Target: regulator of replication initiation timing, from Bacillota (possibly a single domain of the protein).

Target sequence: MREEIKNLEDLLEEFYRKLNLIKKQYNELLIENERLQKENKWLKEQLPYSKPKKEVSPIKEGQDALARLYNEGFHICHLHYGSLRTEGDCLFCISLLKK

Starting binder sequence: GPSKVLTLSKFIEMAKGFLLIQRGEARLKLEKAPDKKLERAFKKNERRILKHLRKLERALARGEKDVSEEDVEIMRQFQQEFEALLA

All structures and binding effects described here were predicted by computation, and none was measured experimentally.

## Round 1: F18M

F18M was assessed, and the binder was predicted to underperform the starting design, which remained the current lead. Phe18, in binder helix 1, had rested against target Leu66, Ile76 and Tyr81. With methionine there, the binder could not be placed reliably on the target. A flexible, unbranched side chain may have filled this hydrophobic patch less well than a rigid aromatic ring.

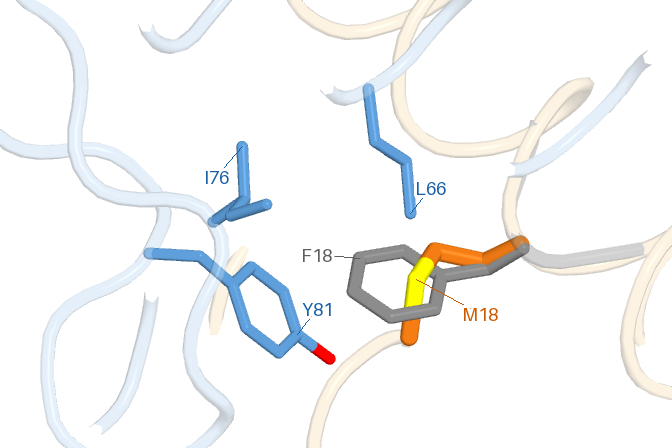
F18M near target Leu66, Ile76 and Tyr81, with the variant laid onto the earlier pose (old side chain gray, new one orange, target residues blue). These views use one predicted model apiece and draw its polar contacts as dashes; the text counts only contacts that most of the models share.

## Round 2: L6M

Relative to the current lead, L6M was predicted to bind better, and it was carried forward. Like leucine, methionine in this binder loop contacted target Phe74 and Gly82 and formed a backbone-to-backbone hydrogen bond with Gly82. Elsewhere, binder Met75 came into contact with target Tyr81. Methionine's flexibility may have let the binder settle more closely, but the unchanged local contacts did not explain the gain.

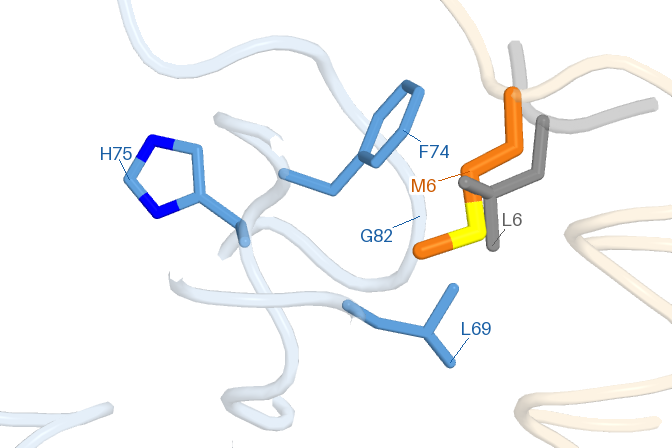
L6M with target Leu69, Phe74, His75 and Gly82.

## Round 3: G17H/R76V

For the G17H/R76V variant, predicted binding strength fell sharply. Binder Gly17, in helix 1, had only grazed target Gly62 and Ala65, while Arg76, in binder helix 3, had lain against target Tyr81. The variant gave no dependable bound structure. Histidine may have been too bulky for the gap between the helices, or valine too short to replace arginine; the effects could not be separated.

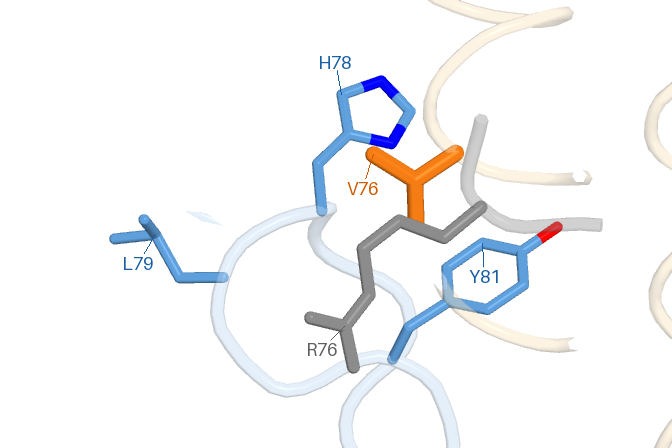
R76V with target His78, Leu79 and Tyr81.

## Round 4: K10R

When K10R was assessed, the modelled binder performed like the current lead, so lysine was retained. In binder helix 1, both residues contacted target Leu69 and formed a salt bridge with Glu72. Arginine also reached target Phe74, without evident benefit. A long, positively charged side chain of either kind appeared sufficient.

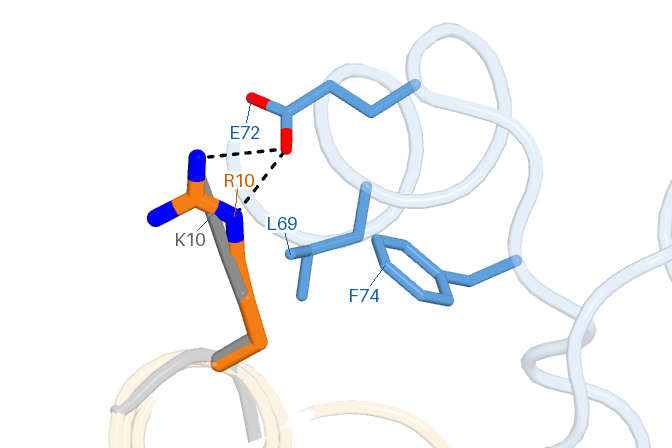
K10R with target Leu69, Glu72 and Phe74.

## Round 5: F11Y/M14F

Compared with the current lead, F11Y/M14F was expected to bind far worse. In binder helix 1, Phe11 had contacted target Tyr81, and Met14 had nestled among target Leu66, Leu69, Ile76, Tyr81 and Gly82. The variant's placement was uncertain. A rigid ring may not have fitted the space that methionine occupied, although the added hydroxyl at position 11 could also have been responsible.

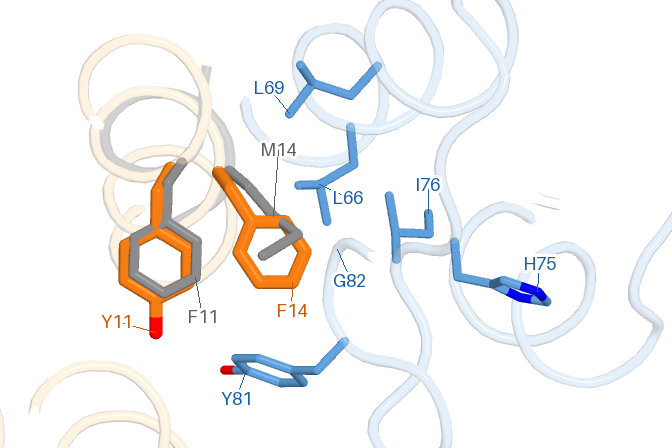
F11Y/M14F with target Leu66, Leu69, His75, Ile76, Tyr81 and Gly82.

## Round 6: V72D

For the V72D variant, computed binding weakened. Val72, in binder helix 3, had made only marginal contact with target Tyr81, whereas aspartate lay against it and hydrogen-bonded to it through the binder backbone. However, binder Met14 lost contact with target Gly82, and binder Phe18 with target Tyr81. Those losses, or the cost of a charge beside an aromatic ring, may have outweighed the new bond.

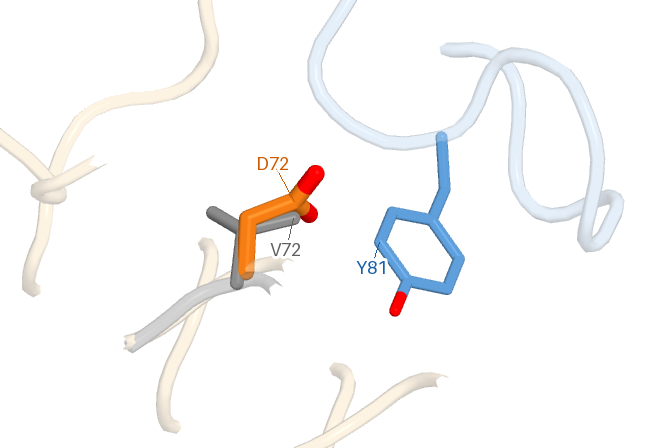
V72D beside target Tyr81, with the old binder laid onto the new pose.

## Round 7: F11H/F18W

Assessment of F11H/F18W gave a binder predicted to underperform the current lead. Binder His11 kept phenylalanine's contact with target Tyr81. Binder Trp18 likewise kept contacts with target Leu66, Tyr81 and Leu96, and added a hydrogen bond to the Ile76 backbone. Binder Val72 gained packing against target Tyr81 and binder Arg76 a hydrogen bond to its backbone, while binder Met14 lost target Gly82. The added contacts thus brought no advantage, perhaps because histidine was too polar or tryptophan too large.

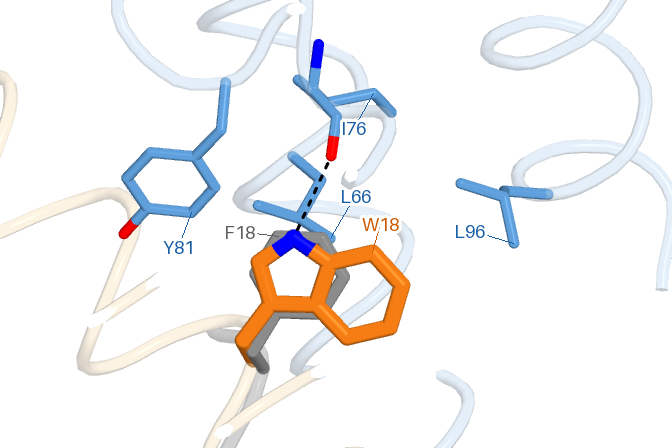
F18W with target Leu66, Ile76, Tyr81 and Leu96.

## Round 8: I21D/G24Y

Relative to the current lead, I21D/G24Y was predicted to bind much more weakly. In binder helix 1, Ile21 had covered target Gly62, Gln63 and Leu66, and Gly24 had just reached target Ile59. No trustworthy complex emerged for the variant. Burying a carboxylate against leucine was probably costly, and tyrosine may have crowded the target helix, but neither substitution was tested alone.

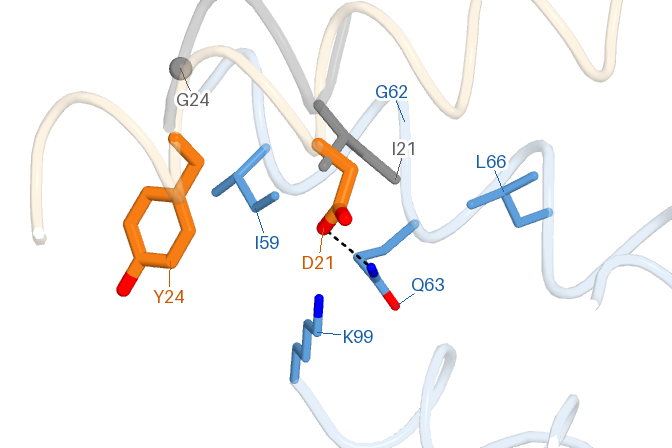
I21D/G24Y with target Ile59, Gly62, Gln63, Leu66 and Lys99.

## Round 9: L20I/G24L

For the L20I/G24L variant, modelled binding strength dropped steeply. Binder Leu20 had lain along target Glu61 and Gly62, one helical turn from binder Gly24, and the variant could not be positioned with confidence. Both variants that enlarged position 24 fared very poorly, suggesting limited room near target Ile59. Each carried another substitution, however, and isoleucine's branching near the backbone could itself have disturbed the fit.

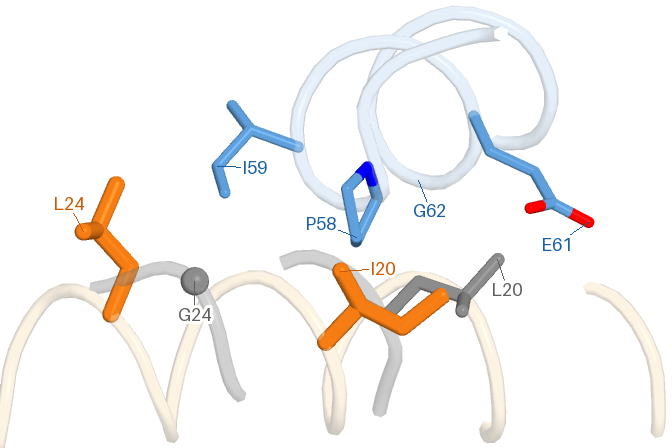
L20I/G24L with target Pro58, Ile59, Glu61 and Gly62.

## Round 10: L20F

L20F was assessed, and the binder fell short of the current lead in the prediction. Phenylalanine exchanged leucine's contacts with target Glu61 and Gly62 for contact with Pro58. The ring apparently could not lie along the target helix as leucine had, and Leu20 was retained.

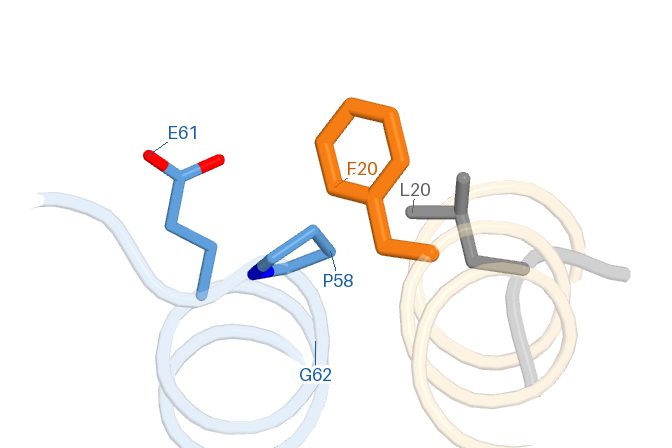
L20F with target Pro58, Glu61 and Gly62.

## Round 11: G17A

Against the current lead, G17A was expected to bind better, and it was carried forward alongside Met6. Where glycine had scarcely reached target Gly62 and Ala65, alanine fitted against Gly62 and Leu66. Binder Phe11 took over the contact with target Gly82 from binder Met14, and binder Val72 closed on target Tyr81. The methyl group probably filled a small gap and may also have stabilized binder helix 1. A gap of that size would be consistent with the poor result for the histidine-containing variant in round 3.

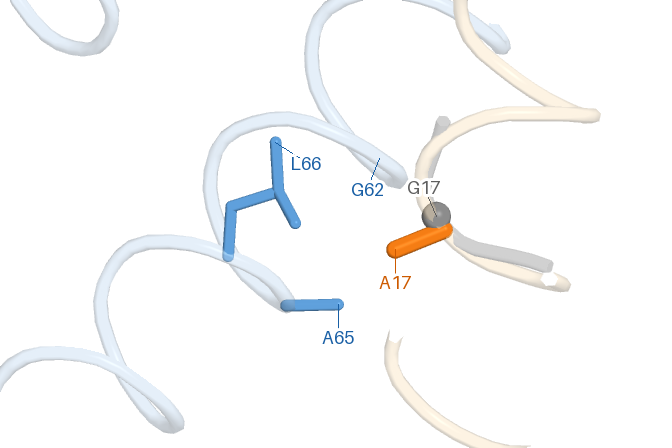
G17A with target Gly62, Ala65 and Leu66.

## Round 12: V72W

For the V72W variant, predicted binding strength shrank greatly. Tryptophan kept valine's contact with target Tyr81 and extended to Gly82. At the same time, binder Phe11 lost target Gly82, and binder Arg76 no longer lay against target Tyr81. The large indole may have displaced neighbors that already fitted around this target loop.

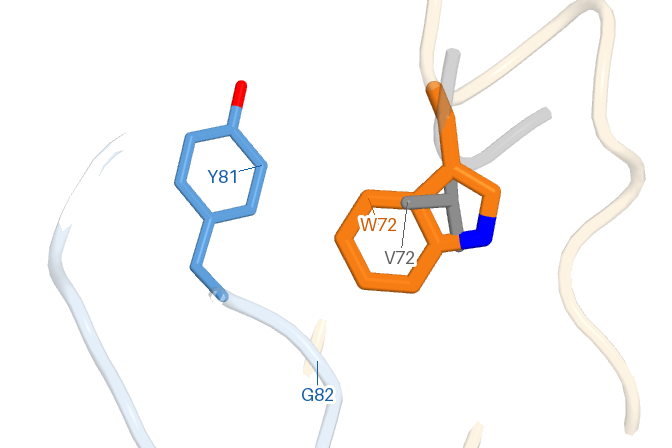
V72W with target Tyr81 and Gly82.

## Round 13: M6R/M75I

On assessment, M6R/M75I was predicted to underperform the current lead. Binder Arg6 contacted target Gly82 and Ser83 and hydrogen-bonded to Ser83 and the Tyr81 backbone, but lacked methionine's Phe74 contact and backbone bond to Gly82. In binder helix 3, Ile75 hardly reached target Tyr81, which Met75 had contacted.

Elsewhere, binder Lys4 lost its backbone bond to target Leu84, binder Gln79 gained a hydrogen bond to target Tyr81, and binder Met14 replaced Phe11 against target Gly82. Reduced backbone pairing or the shorter reach of isoleucine could have accounted for the decline.

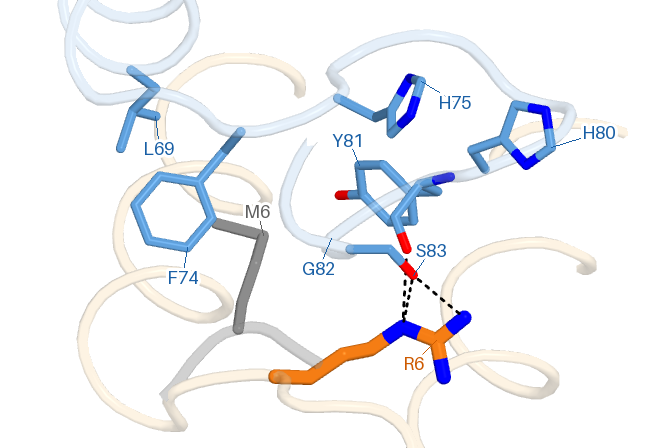
M6R with target Leu69, Phe74, His75 and His80 through Ser83.

## Round 14: V72W/Q79H

Relative to the current lead, V72W/Q79H was computed to bind worse. Binder Trp72 contacted target Tyr81, as valine had. In binder helix 3, Gln79 had touched target His78, whereas His79 lay against target Tyr81 and hydrogen-bonded to it. Binder Leu20 gained target Pro58, but binder Phe11 and Met75 lost target Gly82 and Tyr81, respectively. The penalty was smaller than for V72W alone, suggesting that histidine partly offset the tryptophan.

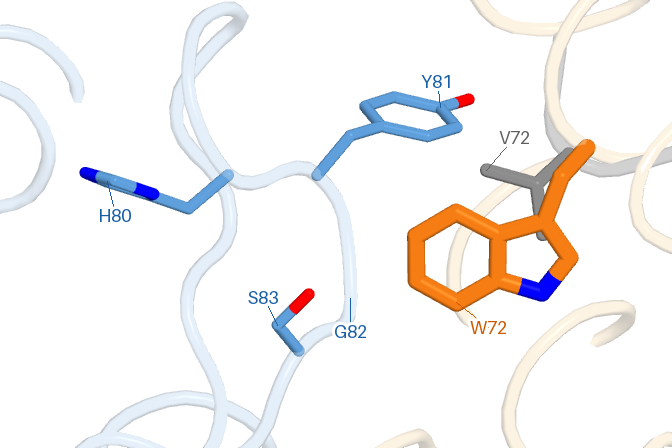
V72W with target His80, Tyr81, Gly82 and Ser83.

## Round 15: M6H/A15N

For the M6H/A15N variant, predicted binding strength grew, and both substitutions joined Ala17 in the current lead. Binder His6 gave up methionine's contact with target Phe74 and backbone bond to Gly82. It lay against target Gly82 and Ser83 and hydrogen-bonded to the backbones of Tyr81 and Ser83. In binder helix 1, Ala15 had made no consistent contact, whereas Asn15 touched target Tyr81 and hydrogen-bonded to it.

The binder also shifted. Its backbone pairing with target Leu84 passed from Lys4 to Val5, its Lys4 engaged target Ser83 and the Leu79 backbone, and its Phe11 lost target Gly82. The rearranged hydrogen bonds plausibly suited the exposed backbone of the target loop, but neither substitution could be credited alone.

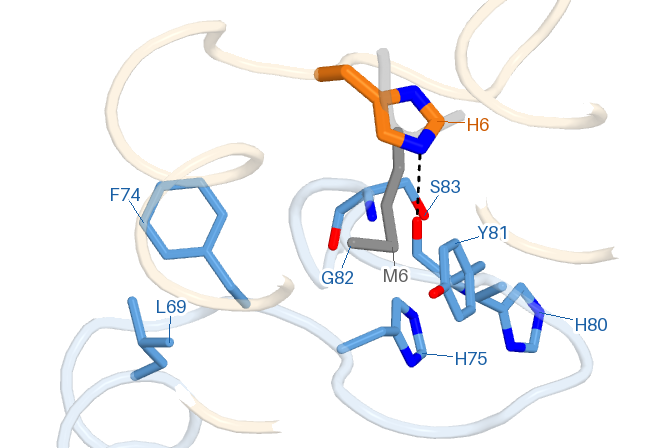
M6H with target Leu69, Phe74, His75 and His80 through Ser83.

## Round 16: H6M/T7P

H6M/T7P was assessed; the binder was predicted to perform like the current lead and was not adopted. Binder Met6 traded histidine's hydrogen bonds for contact with target Phe74 and the backbone bond to Gly82. Next to it in the loop, Pro7 touched target Phe74, as threonine had. Pairing with target Leu84 returned from binder Val5 to Lys4, which released target Leu79 and Ser83. Binder Phe11 and Phe18 gained target Gly82 and Leu96, respectively. With Asn15 present, the binder loop appeared to have two comparable arrangements.

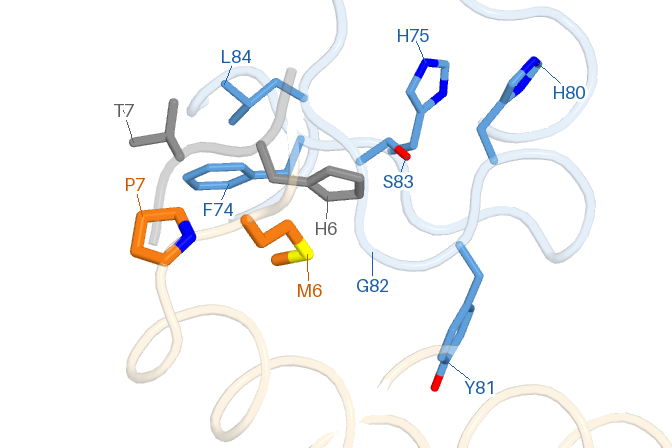
H6M/T7P with target Phe74, His75 and His80 through Leu84.

## Round 17: Q80I

Compared with the current lead, Q80I was expected to bind about equally well, and glutamine was kept. Gln80, in binder helix 3, had touched and hydrogen-bonded to target His78. Isoleucine made no persistent contact, although binder Gln79 came to rest against that histidine. The lost bond may have contributed little, or the neighboring contact may have compensated.

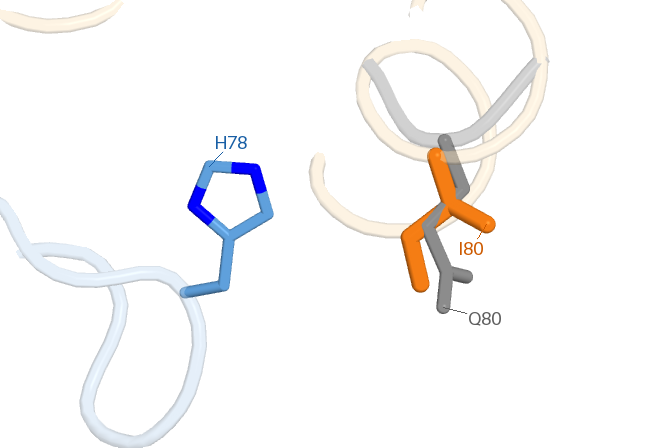
Q80I with target His78.

## Round 18: L28Y

For the L28Y variant, modelled binding strength was essentially unchanged, and the current lead stood. Leu28, in binder helix 1, had only brushed target Ile59, and tyrosine found no stable partner. The position probably lay too near the edge of the interface for this substitution to matter.

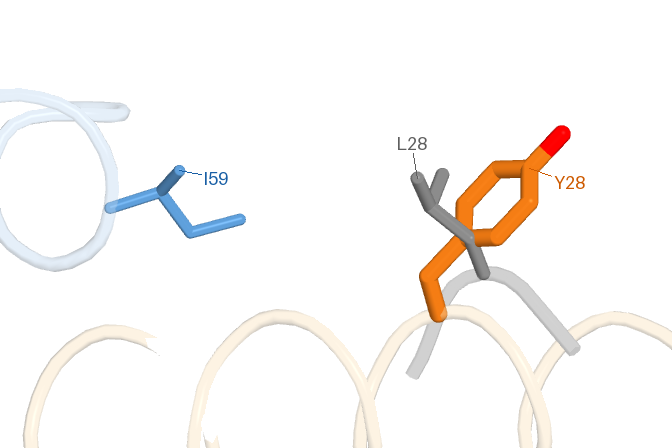
L28Y with target Ile59.

## Overall result

The best design was the round 15 variant. It differed from the starting binder by L6H/A15N/G17A and was predicted to bind far better, with a confidently modelled interface.

Final binder sequence: GPSKVHTLSKFIEMNKAFLLIQRGEARLKLEKAPDKKLERAFKKNERRILKHLRKLERALARGEKDVSEEDVEIMRQFQQEFEALLA

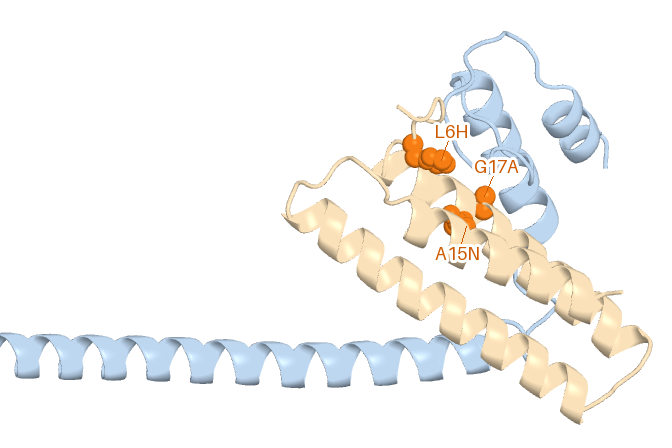
The final complex, with the target pale blue, the binder pale orange and side chains that differ from the start as orange spheres.

The predictions favored a closely fitted hydrophobic face on binder helix 1. Phe11, Met14 and Phe18 together covered target Leu66, Leu69, Ile76 and Tyr81, while a small Ala17 and the aliphatic Leu20 and Ile21 surrounded target Gly62. At the rim, binder position 10 accepted lysine or arginine opposite target Glu72, and binder Glu13 paired with target Arg68. Binder Arg23, Ala26, Arg27, Leu30 and Lys43 met the target loop around Tyr49, but were never varied.

Around target Tyr81, the predictions favored hydrogen bonding and side chains of moderate bulk: backbone pairing with target Leu84, binder Asn15 combined with either His6 or Met6 and Pro7, and support from Met75, Arg76 and Gln79 in binder helix 3. Binder positions 28 and 80 tolerated the substitutions tried.

The predictions disfavored methionine at binder position 18, phenylalanine at 20, and aspartate or tryptophan at 72. Evidence from paired substitutions alone also argued against bulkier residues at 14 and 24, histidine at 17, a charge at 21 and more polar rings at 11. Overall, they favored filling small gaps while preserving the packing around target Leu66 and Tyr81.